Engineer: What surface does this minibinder cover?

Analyst: It lies across a largely hydrophobic helix and the neighbouring strands and loops of a YtkA-like domain-containing protein from Paludibaculum. All structures and binding outcomes here are computational predictions, presumably reasonable guesses rather than measured results.

Engineer: The target sequence is: MLKTMTLFRAALAVLAVSVQLQAGGFWLISGNPEASADAKSKQAVITVKAVGCHQPETATVIGTATGMVNGQRKVLPLKLEPTSTPGMYVVTQQWPSEGKWVLSFEGRYGEAKTSLMLTAGPGGVDRTHQKQAIGAPDKTQIEAMLAN

The starting binder is: SEEEAKKLMKKALKFVQEFYKEYPVDDDVDLEEIIEKGYRYFKNKFGGSLSKEELKDYWDAVISAIILYMNGNDFETILKALQ

The two are predicted to dock like this:
């Protein structure tokens, strides 16, 4: 059963990849704000950039932070500020520095949807283990990332 | 077409496998840096032989392959499923 479910998930991932490539390979990636003067001047903690699109200025991105406050799940909307680079946004510290948070972003480019998820804690945002997926952010994955 | 996308993705996956032999992924290297190094390697191999449109399409497939690899996907399984 577990072997069969693993192969089924891999097959579904391959089908999603084929569809995404036909739609232009649209992804969001997070980067180091120190590499951008716009990001540094706005005191950003990360950047979010649309890649794999021919007209990145037409992409839209929304973000949320999910965490725990006083034993209750909190979901906070995140403001993304555009930069002079088309399709690139900066994100400032808008969630509590204490505790564990998952930052999730949904990008839309035409009919394509893509998601980016990162963990954040007292040490900052973990860009090294950022996660990408096709479609809207997966709540099951967000909860899994919170539990780690 | 779907067949053309599959062929391009197969080429991209093989390119990424070769790239990672030259530049093994380290737990401390973020995705932005890997993509930048991958682009330099890509341009060295293909920069003089393809049109701008062909380079863009191939490079976008390579970005997708890098992202899929960094997200824990099994390249061997993906390659077999794309046959």
């Amino acid at each position: 059963m577990l072997k069969t479910m693993t192969l089924f998930r891999a097959a579904l991932a391959v089908l999603a990849v084929s569809v995404q490539l036909q739609a232009g390979g649209f992804w969001l990636i997070s980067g180091n704000p120190e590499a951008s003067a716009d990001a540094k001047s706005k005191q950003a903690v990360i950047t979010v950039k649309a890649v794999g699109c021919h007209q990145p200025e037409t992409a839209t991105v929304i973000g949320t932070a999910t965490g725990m406050v006083n034993g209750q799940r909190k979901v906070l909307p995140l403001k993304l500020e555009p930069t002079s680079t088309p399709g690139m946004y900066v994100v400032t510290q808008q969630w509590p520095s204490e505790g564990k948070w998952v930052l999730s972003f949904e990008g839309r480019y035409g009919e394509a949807k893509t998601s980016l998820m990162l963990t954040a804690g007292p040490g900052g945002v973990d860009r090294t283990h950022q996660k990408q997926a096709i479609g809207a952010p997966d709540k099951t994955q967000i909860e899994a990332m919170l539990a780690n | 077409s779907e067949e053309e996308a599959k062929k391009l993705m197969k080429k991209a996956l093989k390119f990424v496998q070769e790239f990672y032999k030259e530049y093994p992924v380290d737990d401390d290297v973020d995705l932005e840096e890997i993509i930048e190094k991958g682009y330099r390697y890509f341009k060295n191999k293909f920069g003089g032989s393809l049109s701008k449109e062909e380079l863009k399409d191939y490079w976008d497939a390579v970005i997708s392959a890098i992202i899929l690899y960094m997200n824990g996907n099994d390249f061997e399984t993906i390659l077999k499923a794309l046959q």

All swaps are in the binder. What about arginine in place of Ile35 and phenylalanine in place of both Leu68 and Ile78?

Analyst: Ile35 rests on target Ile29, Leu68 meets target Val17, and Ile78 grazes target Val14. The modelled interaction gets much weaker, with no reliable placement. Charge and extra bulk may disrupt these hydrophobic contacts.

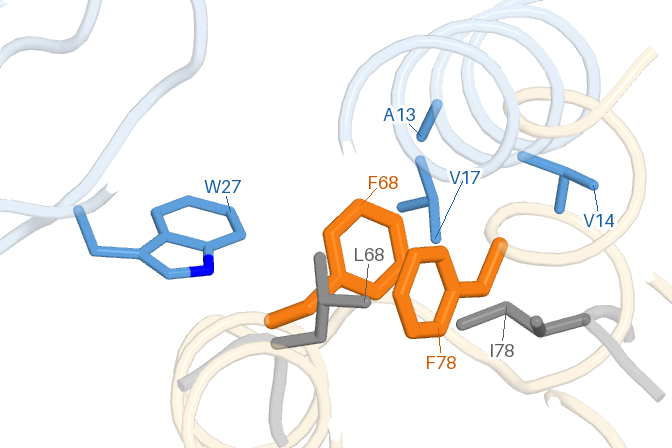
Phenylalanine in place of Leu68 and Ile78, overlaid on the earlier pose, with old side chains gray, new ones orange, and target Val14 and Val17 blue. Throughout, dashed lines are the polar contacts of just the one model drawn; the text counts only contacts that most of the models share.

Engineer: And histidine in place of Glu53, methionine in place of Asp60 and tryptophan in place of Ser64?

Analyst: On the binder's third helix, Glu53 has no steady partner, Asp60 meets target Gly52, and Ser64 hydrogen-bonds to target Trp27. This is predicted to diminish binding greatly. No convincing arrangement emerges, perhaps because tryptophan overfills serine's space.

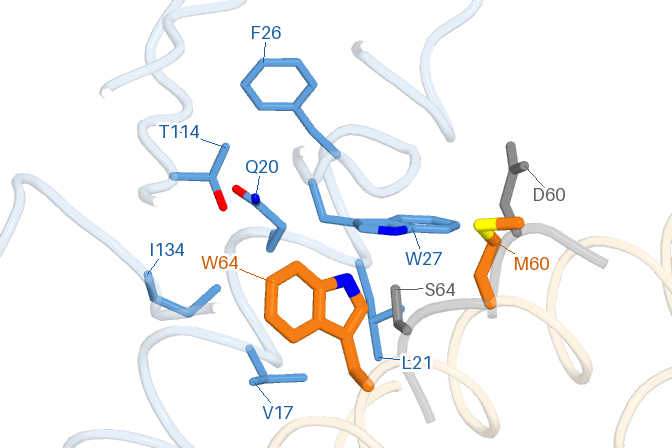
Tryptophan in place of Ser64 and methionine in place of Asp60, near target Gln20 and Trp27.

Engineer: Tyrosine in place of Lys6, lysine in place of Asp30 and leucine in place of Lys56?

Analyst: Lys6 brushes target Ser18, loop residue Asp30 forms a salt bridge with target Arg127, and Lys56 lies against target His54. Predicted binding weakens sharply, leaving the pose uncertain. The reversed charge may repel that arginine.

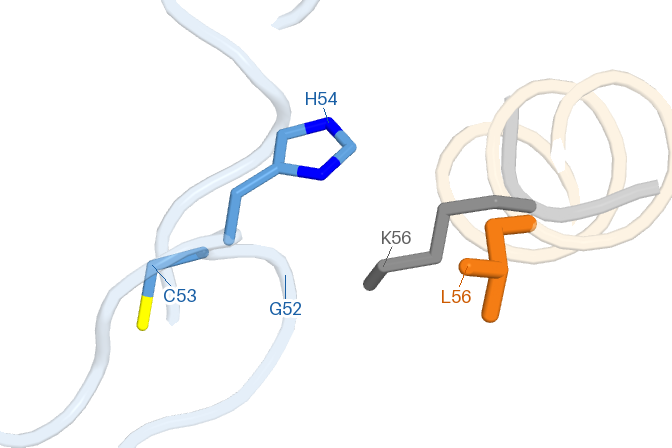
Leucine in place of Lys56, overlaid on the earlier pose beside target Cys53 and His54.

Engineer: How about histidine in place of Leu31, aspartate in place of Ser64 and glutamate in place of Asn71?

Analyst: Leu31 touches target Ile29 and Gln130, while Ser64 and Asn71 hydrogen-bond to target Trp27 and Gln132 respectively. The modelled interaction is far weaker, without a dependable pose. Burying new carboxylates could be costly.

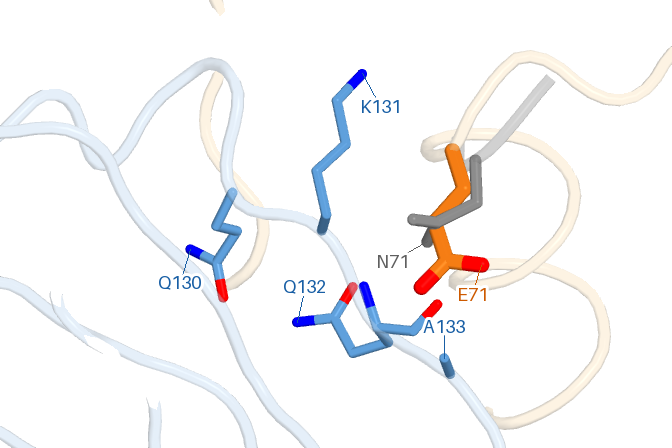
Glutamate in place of Asn71, overlaid on the earlier pose near target Lys131 and Gln132.

Engineer: Proline in place of Lys6, tryptophan in place of Leu31 and glutamate in place of Ile67?

Analyst: Lys6 skims target Ser18, Leu31 covers target Ile29, and Ile67 sits against target Trp27 and Gln132. These swaps are predicted to diminish binding severely. The placement is unresolved; proline may distort the first helix, and glutamate probably suits the aromatic surface poorly.

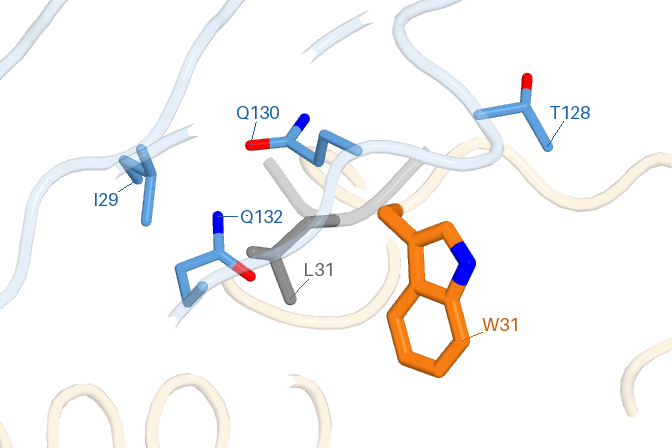
Tryptophan in place of Leu31, overlaid on the earlier pose by target Ile29 and Gln130.

Engineer: What of lysine in place of both Ser1 and Ile35, with isoleucine in place of Met9?

Analyst: Ser1 just reaches target Gln22, Met9 contacts target Val17 and Leu21, and Ile35 meets target Ile29. The modelled interaction gets much weaker and has no settled pose. As with arginine, charge at binder position 35 is a suspect, though never isolated.

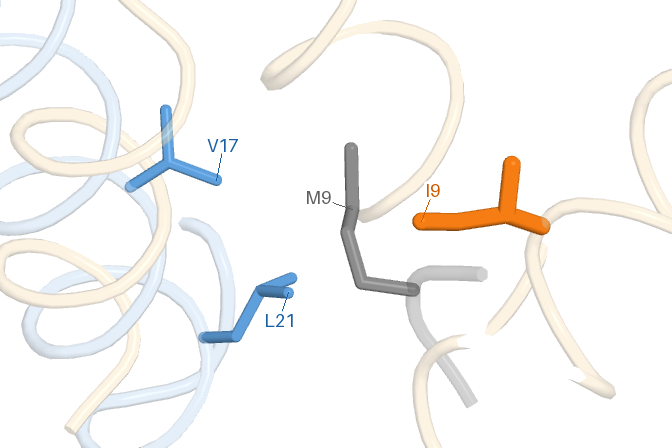
Isoleucine in place of Met9, overlaid on the earlier pose against target Val17 and Leu21.

Engineer: Phenylalanine in place of Tyr23, threonine in place of Ser64 and arginine in place of Met70?

Analyst: Only Ser64 has a steady partner, target Trp27. The modelled interaction gets stronger, and all three swaps carry forward into the best design so far. Thr64 keeps the hydrogen bond and also touches target Val17, plausibly through its added methyl. Arg70 bonds to the backbone of target Thr128, while Phe23 makes no lasting contact. Either new contact could help.

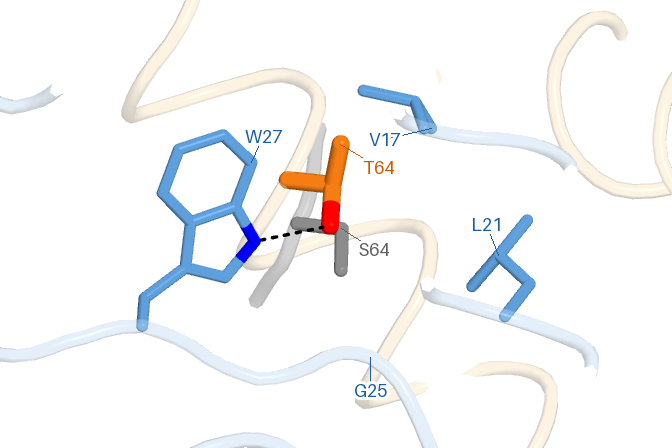
Threonine in place of Ser64, with target Val17 and Trp27.

Engineer: From there, arginine in place of Lys56 and leucine in place of both Asp57 and Ala61?

Analyst: Lys56 engages target Cys53 and His54, Asp57 grazes that histidine, and Ala61 lacks a steady partner. Predicted binding becomes far weaker. Arg56 adds a hydrogen bond to the histidine, but neither leucine finds a partner, and the binder shifts, losing Asn71's packing against target Gln132. That may outweigh the added bond.

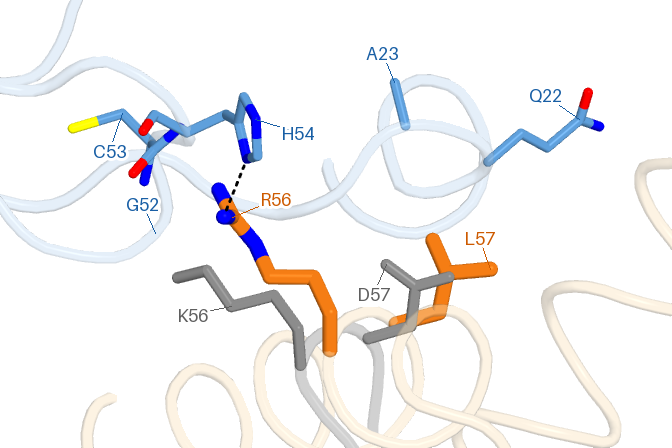
Arginine in place of Lys56 and leucine in place of Asp57, near target Cys53 and His54.

Engineer: Glutamine in place of Ala61 and valine in place of both Ile63 and Thr64?

Analyst: Ala61 is free, Ile63 meets target Val51, and Thr64 bonds to target Trp27. The combination is predicted to diminish binding greatly. Gln61 only brushes target Leu21, Val63 loses its contact, and Val64 touches the tryptophan without bonding. Losing reach and a hydroxyl may explain the shifted pose.

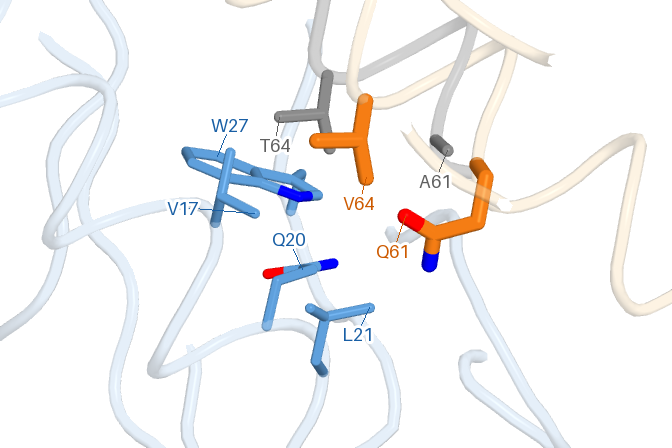
Valine in place of Thr64 and glutamine in place of Ala61, near target Leu21 and Trp27.

Engineer: And glutamine in place of Glu32, methionine in place of Lys56 and phenylalanine in place of Ile63?

Analyst: Glu32 and Lys56 bond to the target backbone at Asn32 and Cys53 respectively, and Ile63 touches target Val51. The modelled interaction weakens greatly. Gln32 keeps its bond, but Met56 cannot. Phe63 adds target Trp27 and Ile29 while binder Thr64 and Ile35 lose their packing there, suggesting the ring displaces its neighbours.

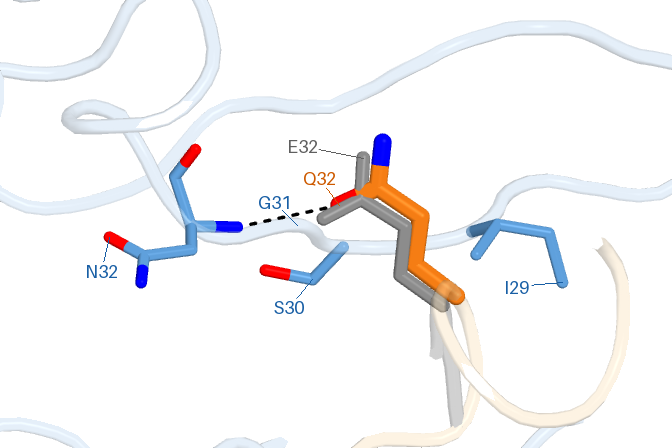
Glutamine in place of Glu32, beside target Gly31 and Asn32.

Engineer: What if glutamine in place of Glu32 comes with arginine in place of Ala61 and threonine in place of Asn71?

Analyst: Glu32 has its backbone bond, Ala61 is free, and Asn71 holds target Lys131 and Gln132. Much weaker binding is predicted. Gln32 preserves its contacts and Arg61 skims target Ala23 and Gly24, but Thr71 disengages, probably too short to reach the strand.

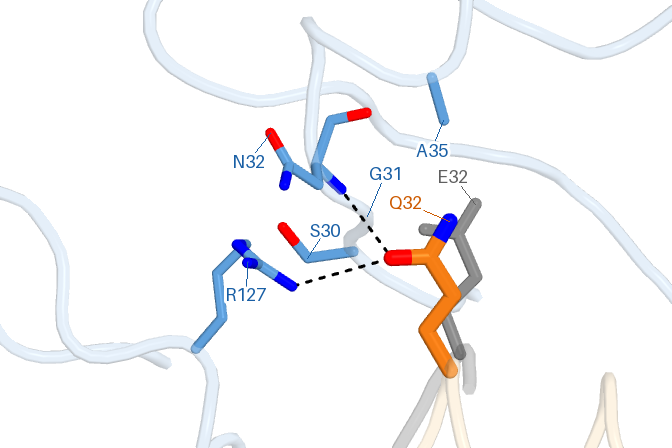
Glutamine in place of Glu32, with target Gly31, Asn32 and Arg127.

Engineer: Threonine in place of Asp28, tyrosine in place of Ala61 and histidine in place of Asn71?

Analyst: Asp28's backbone bonds to target Thr128, Ala61 is unengaged, and Asn71 bonds to target Gln132. This is predicted to boost binding and becomes the best design so far, with all three swaps kept. Thr28 makes only glancing contact, but Tyr61 rests on target Gln20. His71 retains a bond to target Gln132's backbone and reaches target Arg9 and Leu12. The binder shifts, with Asp60 and Thr64 gaining hydrogen bonds to target His54 and Gln20 respectively. Bridging the target's helix and strand may contribute.

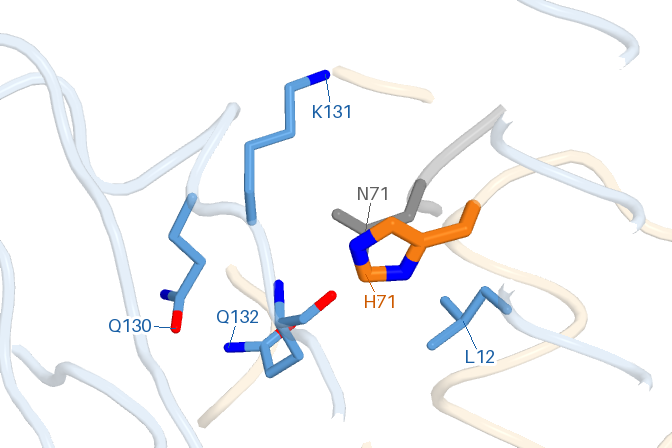
Histidine in place of Asn71, among target Leu12, Lys131 and Gln132.

Engineer: On that design, glutamate in place of both Asp57 and Ala81, with isoleucine in place of Leu68?

Analyst: Asp57 bonds to target His54, Leu68 nestles among target Leu12, Ala13 and Ala16, and Ala81 meets target Val14 and Val17. The modelled interaction gets weaker. The pose moves, Glu57 and Ile68 lose steady contact, and Glu81 merely grazes target Val14. Poorer packing along the helix probably outweighs new contacts around target Leu21.

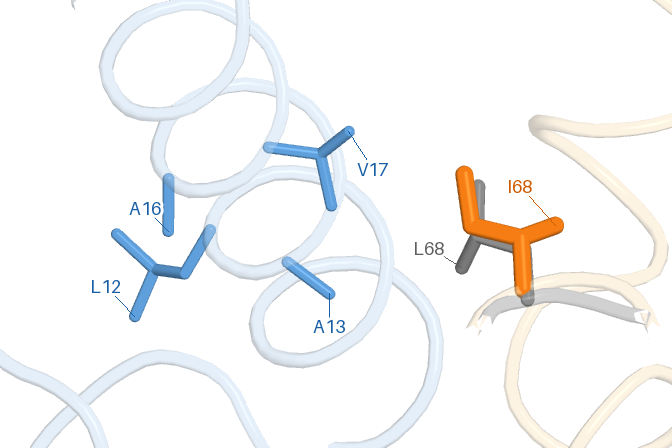
Isoleucine in place of Leu68, near target Leu12, Ala13 and Ala16.

Engineer: Asparagine in place of Asp30, glutamine in place of Asp60 and isoleucine in place of His71?

Analyst: Asp30 pairs with target Arg127, Asp60 bonds to target His54, and His71 spans helix and strand. Predicted binding is far weaker. Asn30 meets target Thr128, Gln60 bonds to the backbone of target Gly52 and Cys53, and Ile71 touches target Trp27 and Gln132. Binder Glu32 takes over the salt bridge, so the helix contacts lost by binder positions 68 and 71 may matter more.

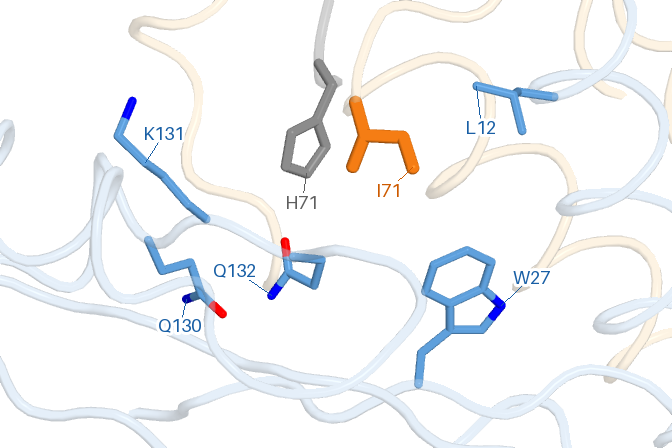
Isoleucine in place of His71, with target Leu12, Trp27 and Gln132.

Engineer: How about threonine in place of Ile35, arginine in place of Tyr61 and aspartate in place of Leu68?

Analyst: The old residues lean on the target at Ile29, Gln20 and the patch around Ala13 respectively. The swaps are predicted to diminish binding sharply. No trustworthy pose remains, possibly because aspartate brings charge into a nonpolar patch.

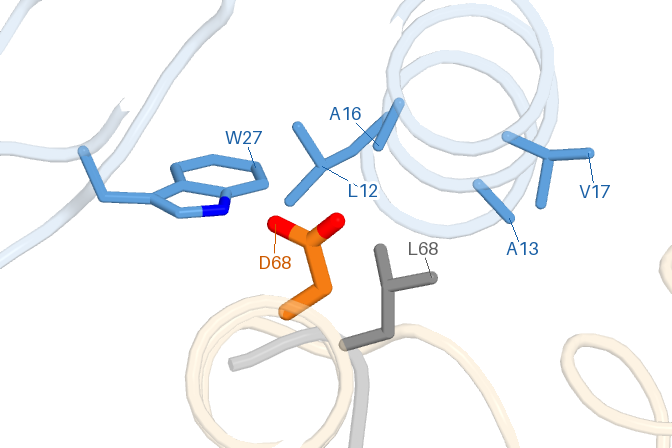
Aspartate in place of Leu68, overlaid on the earlier pose near target Leu12, Ala13 and Ala16.

Engineer: Arginine in place of Leu31, tyrosine in place of Asp60 and glycine in place of Asn73?

Analyst: Leu31 covers target Ile29, Asp60 contacts target Gly52 and His54, and loop residue Asn73 bonds to target Arg9's backbone. The modelled interaction becomes much weaker. With the placement uncertain, contacts cannot explain it, though tyrosine might crowd the target loop.

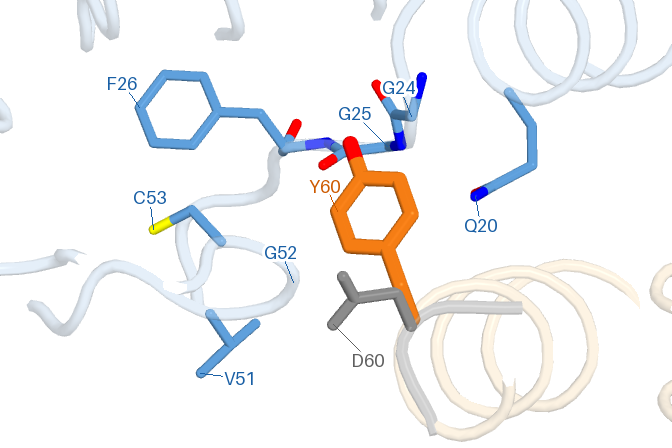
Tyrosine in place of Asp60, overlaid on the earlier pose by target Val51, Gly52 and Cys53.

Engineer: Histidine in place of Lys6 and tyrosine in place of both His71 and Leu82?

Analyst: Lys6 and Leu82 share target Leu21, Leu82 also meets target Val17, and His71 links target Leu12 and Gln132. Binding is predicted to weaken greatly. Tyr71 bonds along the target backbone from Gln130 to Gln132, but His6 disengages and Tyr82 only skims the helix. The binder shifts and loses contacts with target Gln20 and His54, so the larger rings may fit poorly overall.

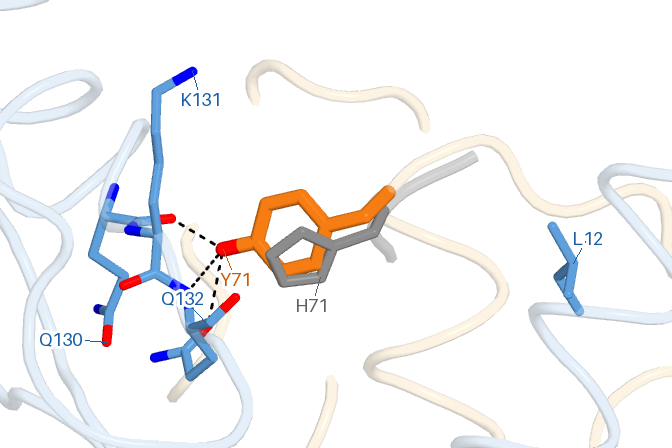
Tyrosine in place of His71, beside target Gln130, Lys131 and Gln132.

Engineer: Which design is best overall?

Analyst: The binder carrying Phe23, Thr28, Tyr61, Thr64, Arg70 and His71. Its modelled interaction is much stronger than the starting design's, and its interface is confidently predicted.

Its sequence is: SEEEAKKLMKKALKFVQEFYKEFPVDDTVDLEEIIEKGYRYFKNKFGGSLSKEELKDYWDYVITAIILYRHGNDFETILKALQ

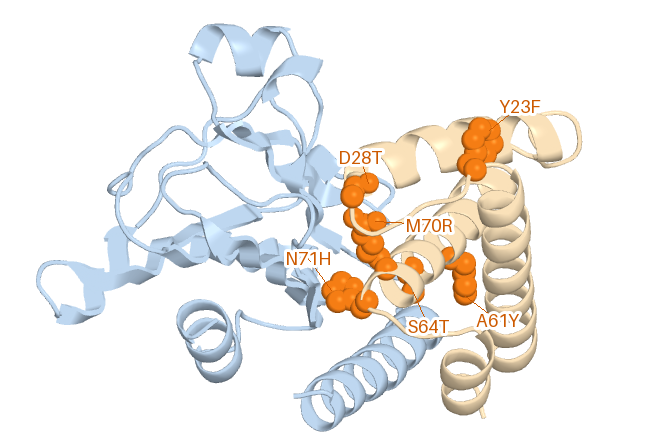
The whole final complex, with the target pale blue, the binder pale orange and the changed side chains as orange spheres.

Engineer: So what does this target want from a binder?

Analyst: The swaps come in groups, so individual preferences are inferences. The predictions favor hydrophobic packing: binder Leu31 and Ile35 on target Ile29, Ile63 on target Val51, Ile67 on target Trp27, and binder Leu68, Ala81 and Leu82 along the target helix. They also favor a small hydroxyl side chain at binder position 64 for target Trp27, tyrosine at 61 against target Gln20, and histidine at 71 between helix and strand. Around these, Asp30 pairs with target Arg127, Arg70 reaches target Thr128's backbone, and binder Lys56, Asp57 and Asp60 hold target His54.

The predictions disfavor charge on the hydrophobic patches, bulky replacements at binder positions 60, 63 and 64, and extra hydrogen bonds gained at the expense of existing packing.